Side-chain substitutions in an antibody Fv against a DUF3343 domain-containing protein

An arginine-bearing helix poses a double chemical problem: each arginine ends in a charge that needs a polar partner, yet its stem is largely hydrocarbon. The site on this DUF3343 domain-containing protein from Eubacteriales combined such a helix with exposed hydrophobic and amide side chains. All structures and outcomes described here were computed from models of the interface, and none was measured.

Target sequence: MDYYLAIYSSVTLATRVQRQLGYEGENVGMLHTPRSISKGGCSYALRFKKNKLPIVKKVSEQLGIKIKGIYKEIGNDCYKAYEQV

Starting Fv: VH: EVQLVESGGGLVQPGGSLRLSCVASGLTSKAYTASWVRQAPGKGLEWVSAIISRDGNTYYSDSVKGRFTISRDSSMNTLYLQMDSLRVEDTAVYFCARNDFPNDYVIESSIMFFEYWGQGTLVTVSS VL: QSVVTQPPSVSAAPGQKVTISCSGGSFGSSNSFASWYQQLPGTAPKLLIYDNFFRPSGIPDRFSGSKSGTSATLDITGLQTGDEADYYCGTDDDNGETYVFGGGTKLTVL

Computed backbone of the complex, before any changes:
């Protein structure tokens, strides 16, 4: 259960980060930002295991793409919550 | 090895029609953007049209909108450009170009850049 | 936001460095991303740089890209006679629905 979300302001920005991670051999998931942590707009999150956080940050920084927030996934299969880190 | 091979170019009169084809090989991604880019003799590159693999959305430059139609066959290995109402200024080498995504999660309808290029097919529109 | 400007030509001697600029209003936002293409005489274009900075596999590191303000830059170091070509920058719009190339820069290696 060591999954993190990195939030981006648009699907286009999230896709550019995801694409570059894929070229560097790192597959990460993408989803709509959960409503519990959304700030009232459509936004997209990359979802990845904790150990990928450093490279997600590195690629985002190299592209000049701001991460709006980073959240840790908490809970089990029946109930998920998010804690900002 | 990745190959994009264009065909269907030739000589046509103004007002005529041509259909270009581009066959792709050596590419396994299910998520890609495919484009036509043209270059008039002695001139620069001009983006013409694109199609997004996931949703089939199509986009066109203002110079060809309403006259050209991009499409692909369901096998996802052939790209087409139907060119109608051709004008002398459409004379160019037409390149097929692709941007392939390493992830199956590409949600965005997006032209980003052109990773793979064919060698081009010449279209000449002349009386 | 559809016009992208490049110098029409640049030249330098073998072994030297050249810088080719690419500018337009499209590069003034945090969402702007430049790509660079090399077109050797009589050939198709080849991607050199994508997303401002990255090189595809097989592109030597003497080709590098950067972006600042409203412009993007391609640097070529250690010039070789085989680098004599036309160089194009390009960028998508904010939605990725259209694409524009710069007018191209002819590099002459003297």
């Amino acid at each position: 259960m060591d999954y993190y979300l990195a939030i981006y302001s648009s699907v286009t920005l999230a896709t550019r980060v995801q694409r570059q991670l894929g070229y560097e051999g790192e597959n990460v998931g993408m989803l709509h930002t959960p409503r519990s942590i959304s700030k009232g707009g459509c936004s997209y999150a990359l979802r990845f295991k904790k150990n990928k956080l450093p490279i997600v940050k590195k690629v985002s920084e190299q592209l000049g793409i701001k991460i709006k927030g980073i959240y840790k996934e908490i809970g089990n299969d029946c109930y998920k919550a998010y804690e900002q880190v | 090895e990745v190959q994009l091979v264009e065909s269907g170019g030739g000589l046509v009169q103004p007002g005529g029609s041509l259909r270009l084809s581009c066959v792709a090989s050596g590419l396994t991604s299910k998520a890609y953007t495919a484009s036509w880019v043209r270059q008039a003799p002695g001139k620069g590159l001009e983006w013409v049209s694109a199609i997004i693999s996931r949703d089939g959305n199509t986009y066109y430059s203002d110079s060809v909108k309403g006259r050209f139609t991009i499409s692909r066959d369901s096998s996802m290995n052939t790209l087409y450009l139907q060119m109608d109402s051709l004008r002398v200024e459409d004379t160019a080498v037409y390149f097929c170009a692709r941007n392939d995504f390493p992830n199956d999660y590409v949600i965005e309808s997006s032209i980003m850049f052109f990773e793979y290029w064919g060698q081009g097919t010449l279209v000449t529109v002349s009386s | 936001q559809s016009v992208v400007t490049q110098p029409p030509s640049v030249s330098a001697a073998p072994g030297q460095k050249v810088t080719i600029s690419c500018s337009g209003g499209s590069f003034g936002s945090s969402n702007s991303f430049a790509s660079w293409y090399q077109q050797l005489p009589g050939t198709a274009p080849k991607l050199l740089i994508y997303d401002n900075f990255f090189r595809p596999s097989g592109i030597p590191d003497r080709f590098s890209g950067s972006k600042s303000g409203t412009s993007a830059t391609l640097d070529i170091t250690g010039l070789q006679t085989g680098d004599e070509a036309d160089y194009y920058c390009g960028t998508d719009d904010d939605n990725g629905e259209t694409y524009v190339f710069g007018g191209g820069t002819k590099l002459t290696v003297l």

Antibody residues are marked HC (heavy chain) or LC (light chain), and unmarked residues belong to the target. Numbering runs sequentially along each chain. Each mutant was built on and compared with the baseline, the best design up to that point.

1. The first mutant combined LC S30A in CDR-L1 with LC F54R in CDR-L2. The serine had no stable contact, while the phenylalanine lay against Q20 and L63. With these substitutions in place, predicted binding was weaker than for the baseline. No reliable pose emerged. Putting a charge beside L63 may have been costly, although the two changes could not be separated.

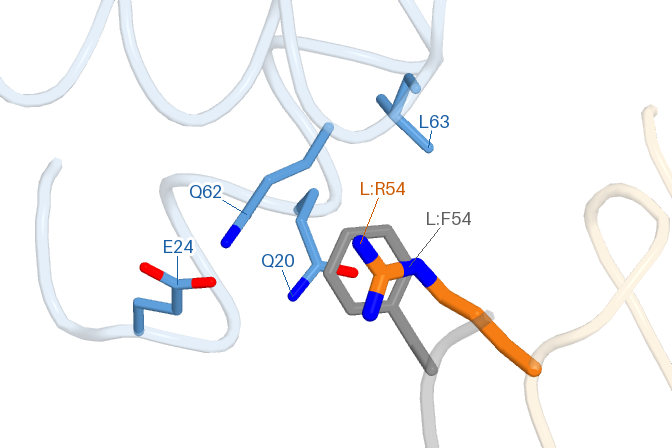
LC F54R near Q20, E24, Q62 and L63, with the old side chain in gray, the new one in orange and target residues in blue. In every panel, a dashed line is a polar contact in that particular model; the description keeps to bonds found in a majority of the models.

2. HC M112D replaced a CDR-H3 methionine that rested on T15 and R16. It amounted to a predicted downgrade to binding, and the model could not place the mutant with confidence. An acid might seem a natural partner for R16, but that arginine already paired with LC D51 and LC D92. Aspartate probably gave up useful nonpolar contact while crowding in more negative charge.

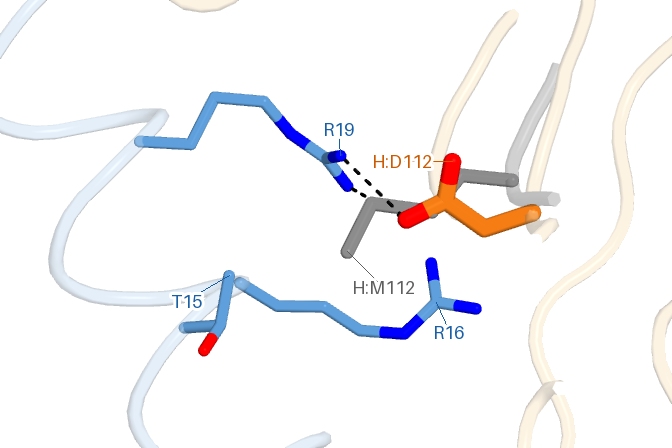
HC M112D near T15, R16 and R19.

3. HC N103I and HC I107K both altered CDR-H3. The asparagine touched Q18 and hydrogen-bonded to N27, and the isoleucine contacted V11 and M30. When it came to this pair, modelled binding got worse, and the pose was uncertain. Either could have been responsible, since one removed a hydrogen-bonding group and the other brought a charge to a hydrophobic patch.

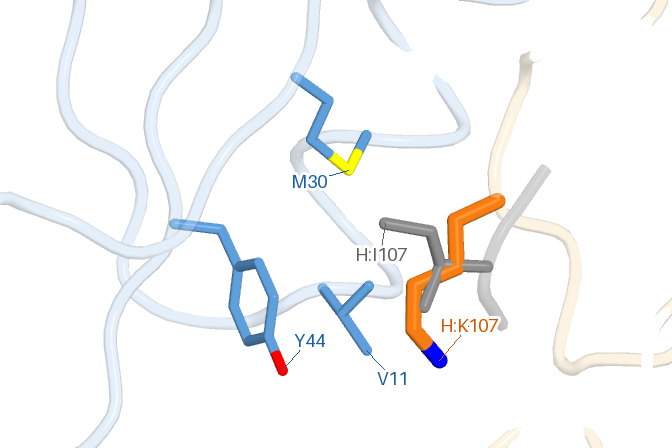
HC I107K near V11, M30 and Y44.

4. LC S30I was paired with LC F33M in CDR-L1. The serine made no lasting contact, whereas the phenylalanine spanned L13, R16 and I65. With both changes, the Fv likely ranked below the baseline as a binder. No dependable geometry was available, but a flexible methionine may have covered this surface less well than a flat ring. The isoleucine could also have contributed.

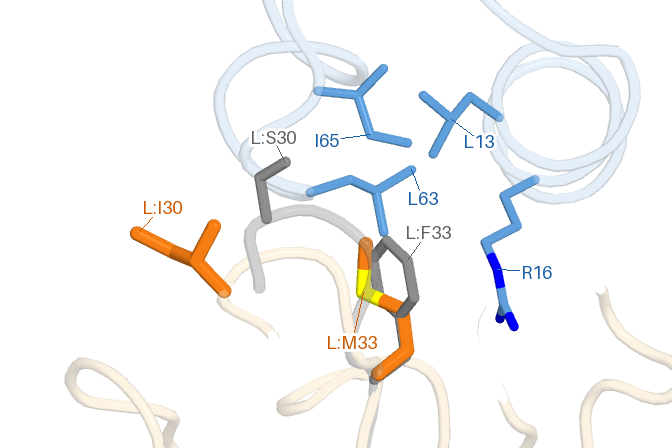
LC F33M and LC S30I, with L13, R16, L63 and I65.

5. LC D51E lengthened a CDR-L2 acid that formed a salt bridge with R16 and touched L63. With glutamate in place, computed binding was weaker than for the baseline, and the complex had no well-defined pose. Because the charge was unchanged, the result suggested that the shorter side chain fitted this spot better.

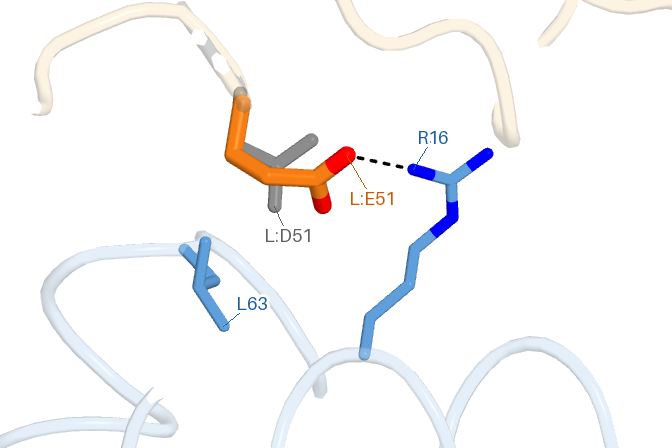
LC D51E beside R16 and L63.

6. HC P102I came together with LC S30G. The CDR-H3 proline sat against R19 and G22, and the serine had no regular partner. The pair was a downgrade to expected binding, with no trustworthy pose. Both substitutions could have loosened their loops, because proline restrains the backbone and glycine frees it.

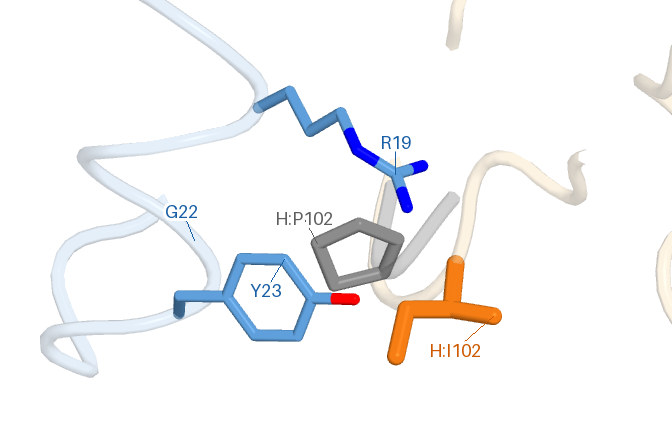
HC P102I near R19, G22 and Y23.

7. HC P102L changed the same proline, with its contacts to R19 and G22, on its own. For this mutant, predicted binding got worse, and the docking geometry remained unresolved. Together with the isoleucine mutant, this suggested that a larger hydrophobic group could not stand in for a compact ring that shaped the loop close to the target helix.

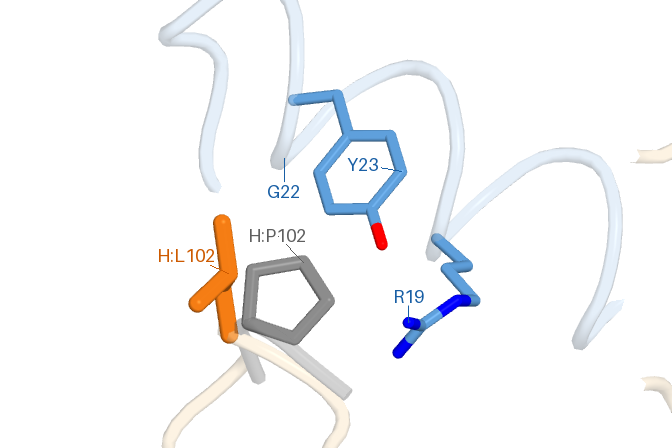
HC P102L near R19, G22 and Y23.

8. HC F113Y added a hydroxyl to a CDR-H3 ring lying on R19, and LC Y50H replaced a framework tyrosine hydrogen-bonded to Q20. This mutant likely ranked below the baseline as a binder. It could not be positioned reliably. Histidine may have been too short to reach Q20, or the added hydroxyl may have lacked room.

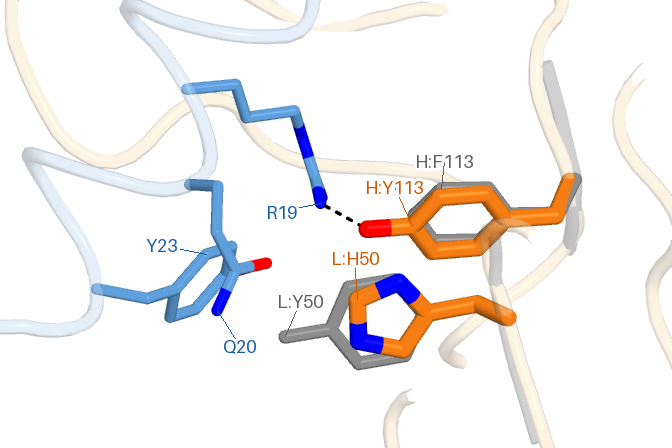
LC Y50H and HC F113Y, with R19, Q20 and Y23.

9. HC I107L was combined with LC N31Y in CDR-L1. The isoleucine contacted V11 and M30, and the asparagine touched L13. With these in place, predicted binding was stronger, and the mutant became the baseline. The leucine kept contact with M30, while the tyrosine covered L13, G64 and I65 and hydrogen-bonded to the K66 backbone. Elsewhere, HC N103 gained a hydrogen bond to the Q18 backbone, and HC D104 bonded to N27 through both backbone and side chain. The tyrosine's reach offered a plausible explanation, but neither substitution was tested alone.

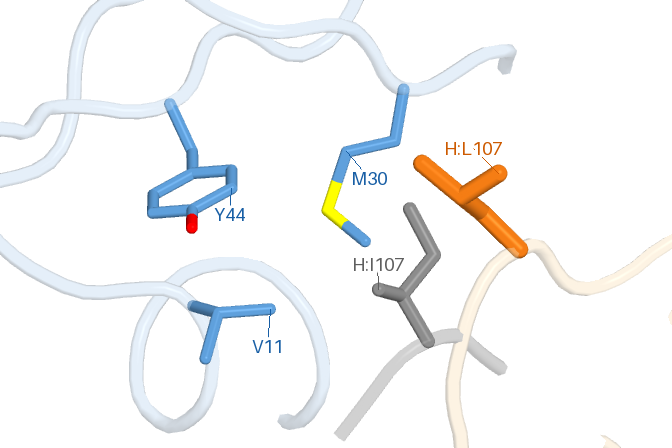
HC I107L near V11, M30 and Y44.

10. HC Y105G removed a CDR-H3 ring that only grazed Q18, and LC D51G removed the acid that paired with R16 and touched L63. Together they were a large downgrade to modelled binding, leaving no credible pose. Loss of the salt bridge was a likely cause, though the glycines could also have made both loops too flexible.

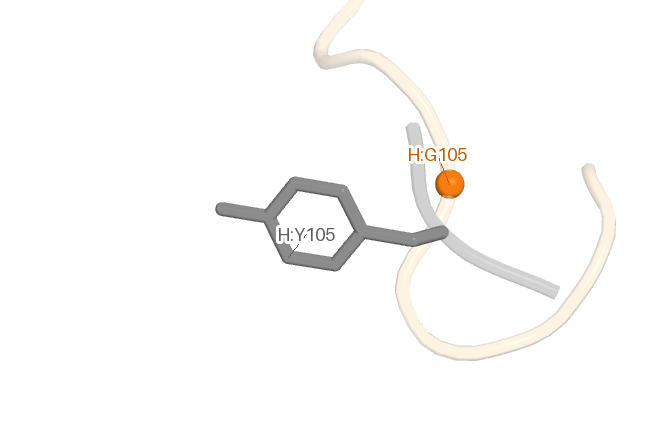
HC Y105G laid onto the earlier design's pose, with no target residue close enough to draw.

11. HC Y105N was then paired with LC D51G, again giving up the marginal Q18 contact and the contacts with R16 and L63. Here, computed binding got far worse, and the pose was undetermined. The similar result with glycine or asparagine at HC 105 pointed toward the shared LC D51G, but both mutants also lacked the tyrosine, which may have supported its own loop.

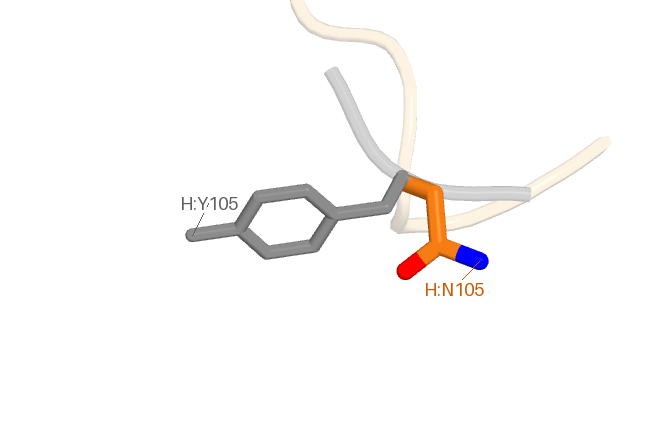
HC Y105N laid onto the earlier design's pose, with no target residue near enough to show.

12. HC D104Y replaced the CDR-H3 aspartate that lay against N27 and hydrogen-bonded to it. With this substitution, the Fv likely ranked far below the baseline as a binder. No convincing complex was obtained. A bulky ring probably could not reproduce the short-range polar pairing with N27 and may have displaced the loop.

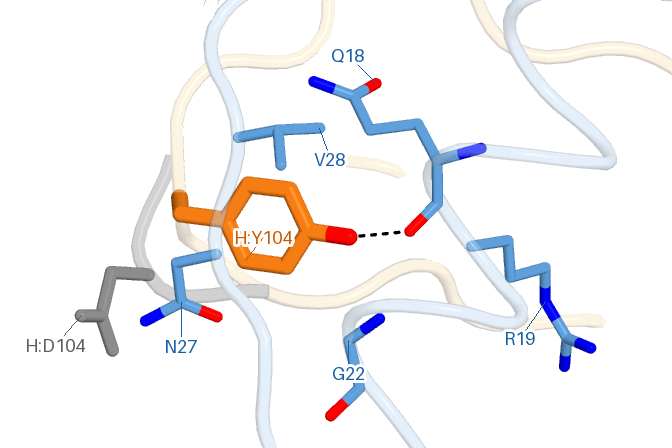
HC D104Y among Q18, R19, G22, N27 and V28.

13. HC N99L altered a CDR-H3 asparagine that had hydrogen-bonded to R19 in the starting design but now only brushed R19 and Y23. With leucine in place, expected binding was stronger, and the substitution was carried forward. Leucine packed against R19, plausibly suiting its hydrocarbon stem better than an underused amide. Contacts around Y23 also shifted: it gained a hydrogen bond from the LC S57 backbone, but lost its bond to HC E115 and its contact with LC Y50.

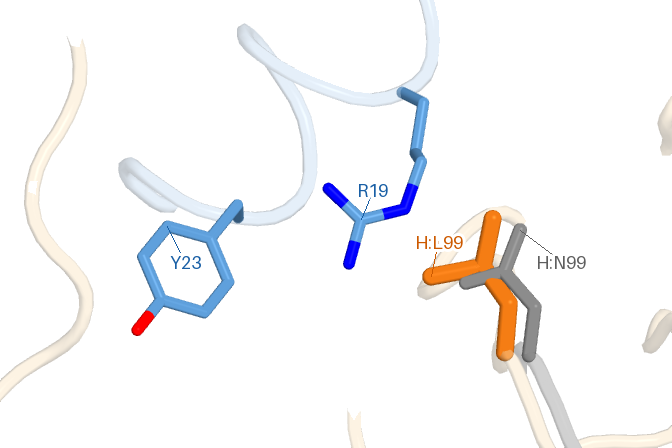
HC N99L beside R19 and Y23.

14. LC Y31F was combined with LC D51E. The tyrosine covered L13, G64 and I65 and bonded to the K66 backbone, while the aspartate engaged R16 and L63. The pair was a predicted downgrade to binding. Glutamate kept both contacts, but phenylalanine made no persistent contact, and HC L107 lost one with H32. The hydroxyl may therefore have anchored the ring. However, LC D51E had been unfavorable alone in mutant 5, so it could have shared the cost.

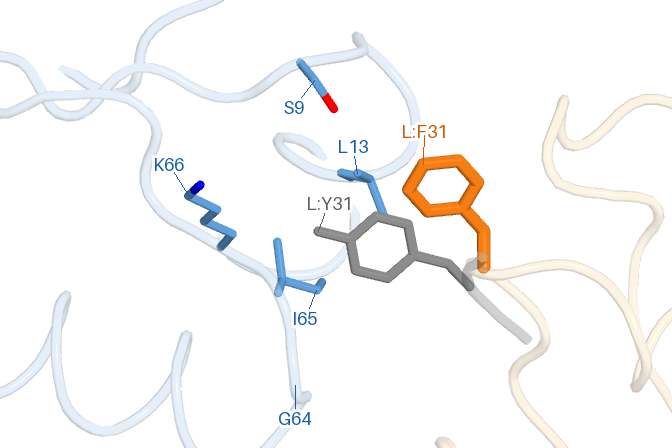
LC Y31F near S9, L13, G64, I65 and K66.

15. HC N103Y and HC E115W introduced aromatic rings into CDR-H3. The asparagine touched Q18 and bonded to its backbone, and the glutamate formed a salt bridge with R19. When it came to these substitutions, modelled binding got worse. The tyrosine still touched and hydrogen-bonded to Q18, the tryptophan lay on Y23, and HC L107 reached L31. The salt bridge was gone, however, as were hydrogen bonds from HC D104 to N27 and from the HC Y105 backbone to Q18. The added packing apparently did not repay these polar losses.

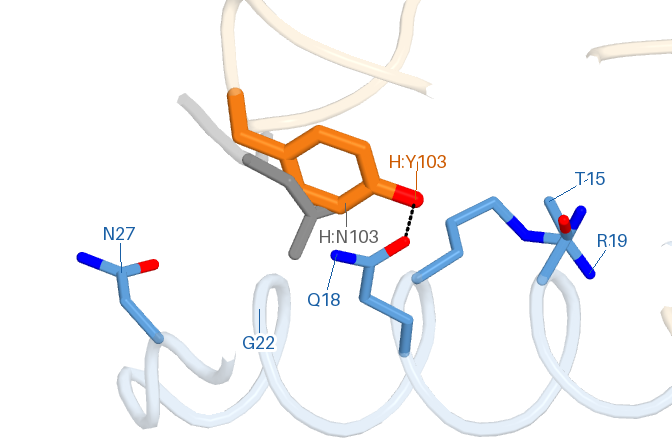
HC N103Y among T15, Q18, R19, G22 and N27.

16. HC A31I in CDR-H1 was paired with LC D94E in CDR-L3. The alanine had no consistent contact, and the aspartate hydrogen-bonded to T12 through its own backbone. This mutant likely ranked above the baseline as a binder, and both changes were kept. Isoleucine likewise made no stable contact, and glutamate retained the backbone bond, so the contacts did not explain the gain.

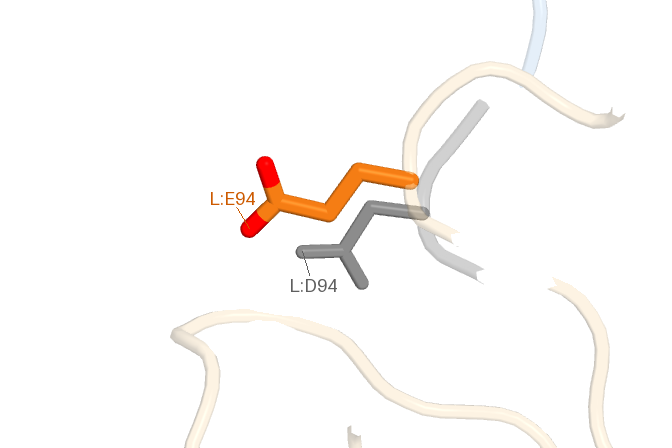
LC D94E, with no target residue close enough to draw.

Mutant 16 was the best design overall, carrying HC A31I, HC N99L, HC I107L, LC N31Y and LC D94E. Its predicted binding was far better than that of the starting Fv, with moderate confidence in the modelled interface.

Final Fv: VH: EVQLVESGGGLVQPGGSLRLSCVASGLTSKIYTASWVRQAPGKGLEWVSAIISRDGNTYYSDSVKGRFTISRDSSMNTLYLQMDSLRVEDTAVYFCARLDFPNDYVLESSIMFFEYWGQGTLVTVSS VL: QSVVTQPPSVSAAPGQKVTISCSGGSFGSSYSFASWYQQLPGTAPKLLIYDNFFRPSGIPDRFSGSKSGTSATLDITGLQTGDEADYYCGTDDENGETYVFGGGTKLTVL

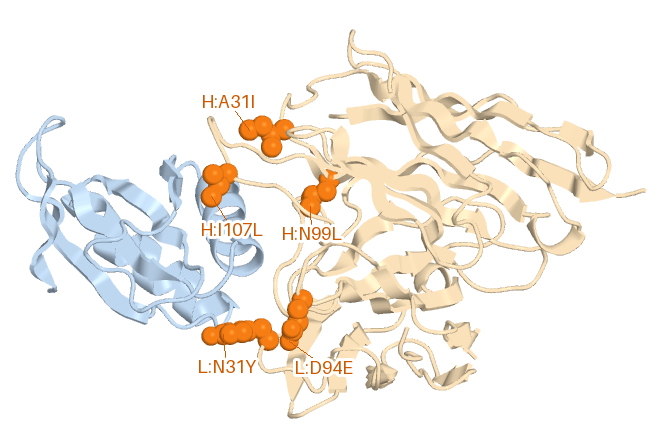
The final complex, with the target in pale blue, the binder in pale orange and side chains that differ from the start as orange spheres.

The predictions favored a binder that gave R16 and R19 both acidic partners and nonpolar cover. R16 paired with LC D51, best left as aspartate, and LC D92, with HC M112 and LC F33 alongside. R19 paired with HC E115 and was enclosed by HC L99, HC F101, HC P102 and HC F113. Around this core, the models favored tyrosine at LC 31 for L13, I65 and the K66 backbone, phenylalanine at LC 54 near L63, and an aliphatic residue at HC 107 near M30. Small polar groups at HC 103 and HC 104 suited Q18 and N27, and LC Y50 supplied a hydrogen bond to Q20. Although several were tested only in pairs, the changes to avoid were charges at nonpolar contacts, removal of salt-bridging acids, replacement of the HC 102 proline, and bulky rings in place of short hydrogen-bonding side chains on CDR-H3.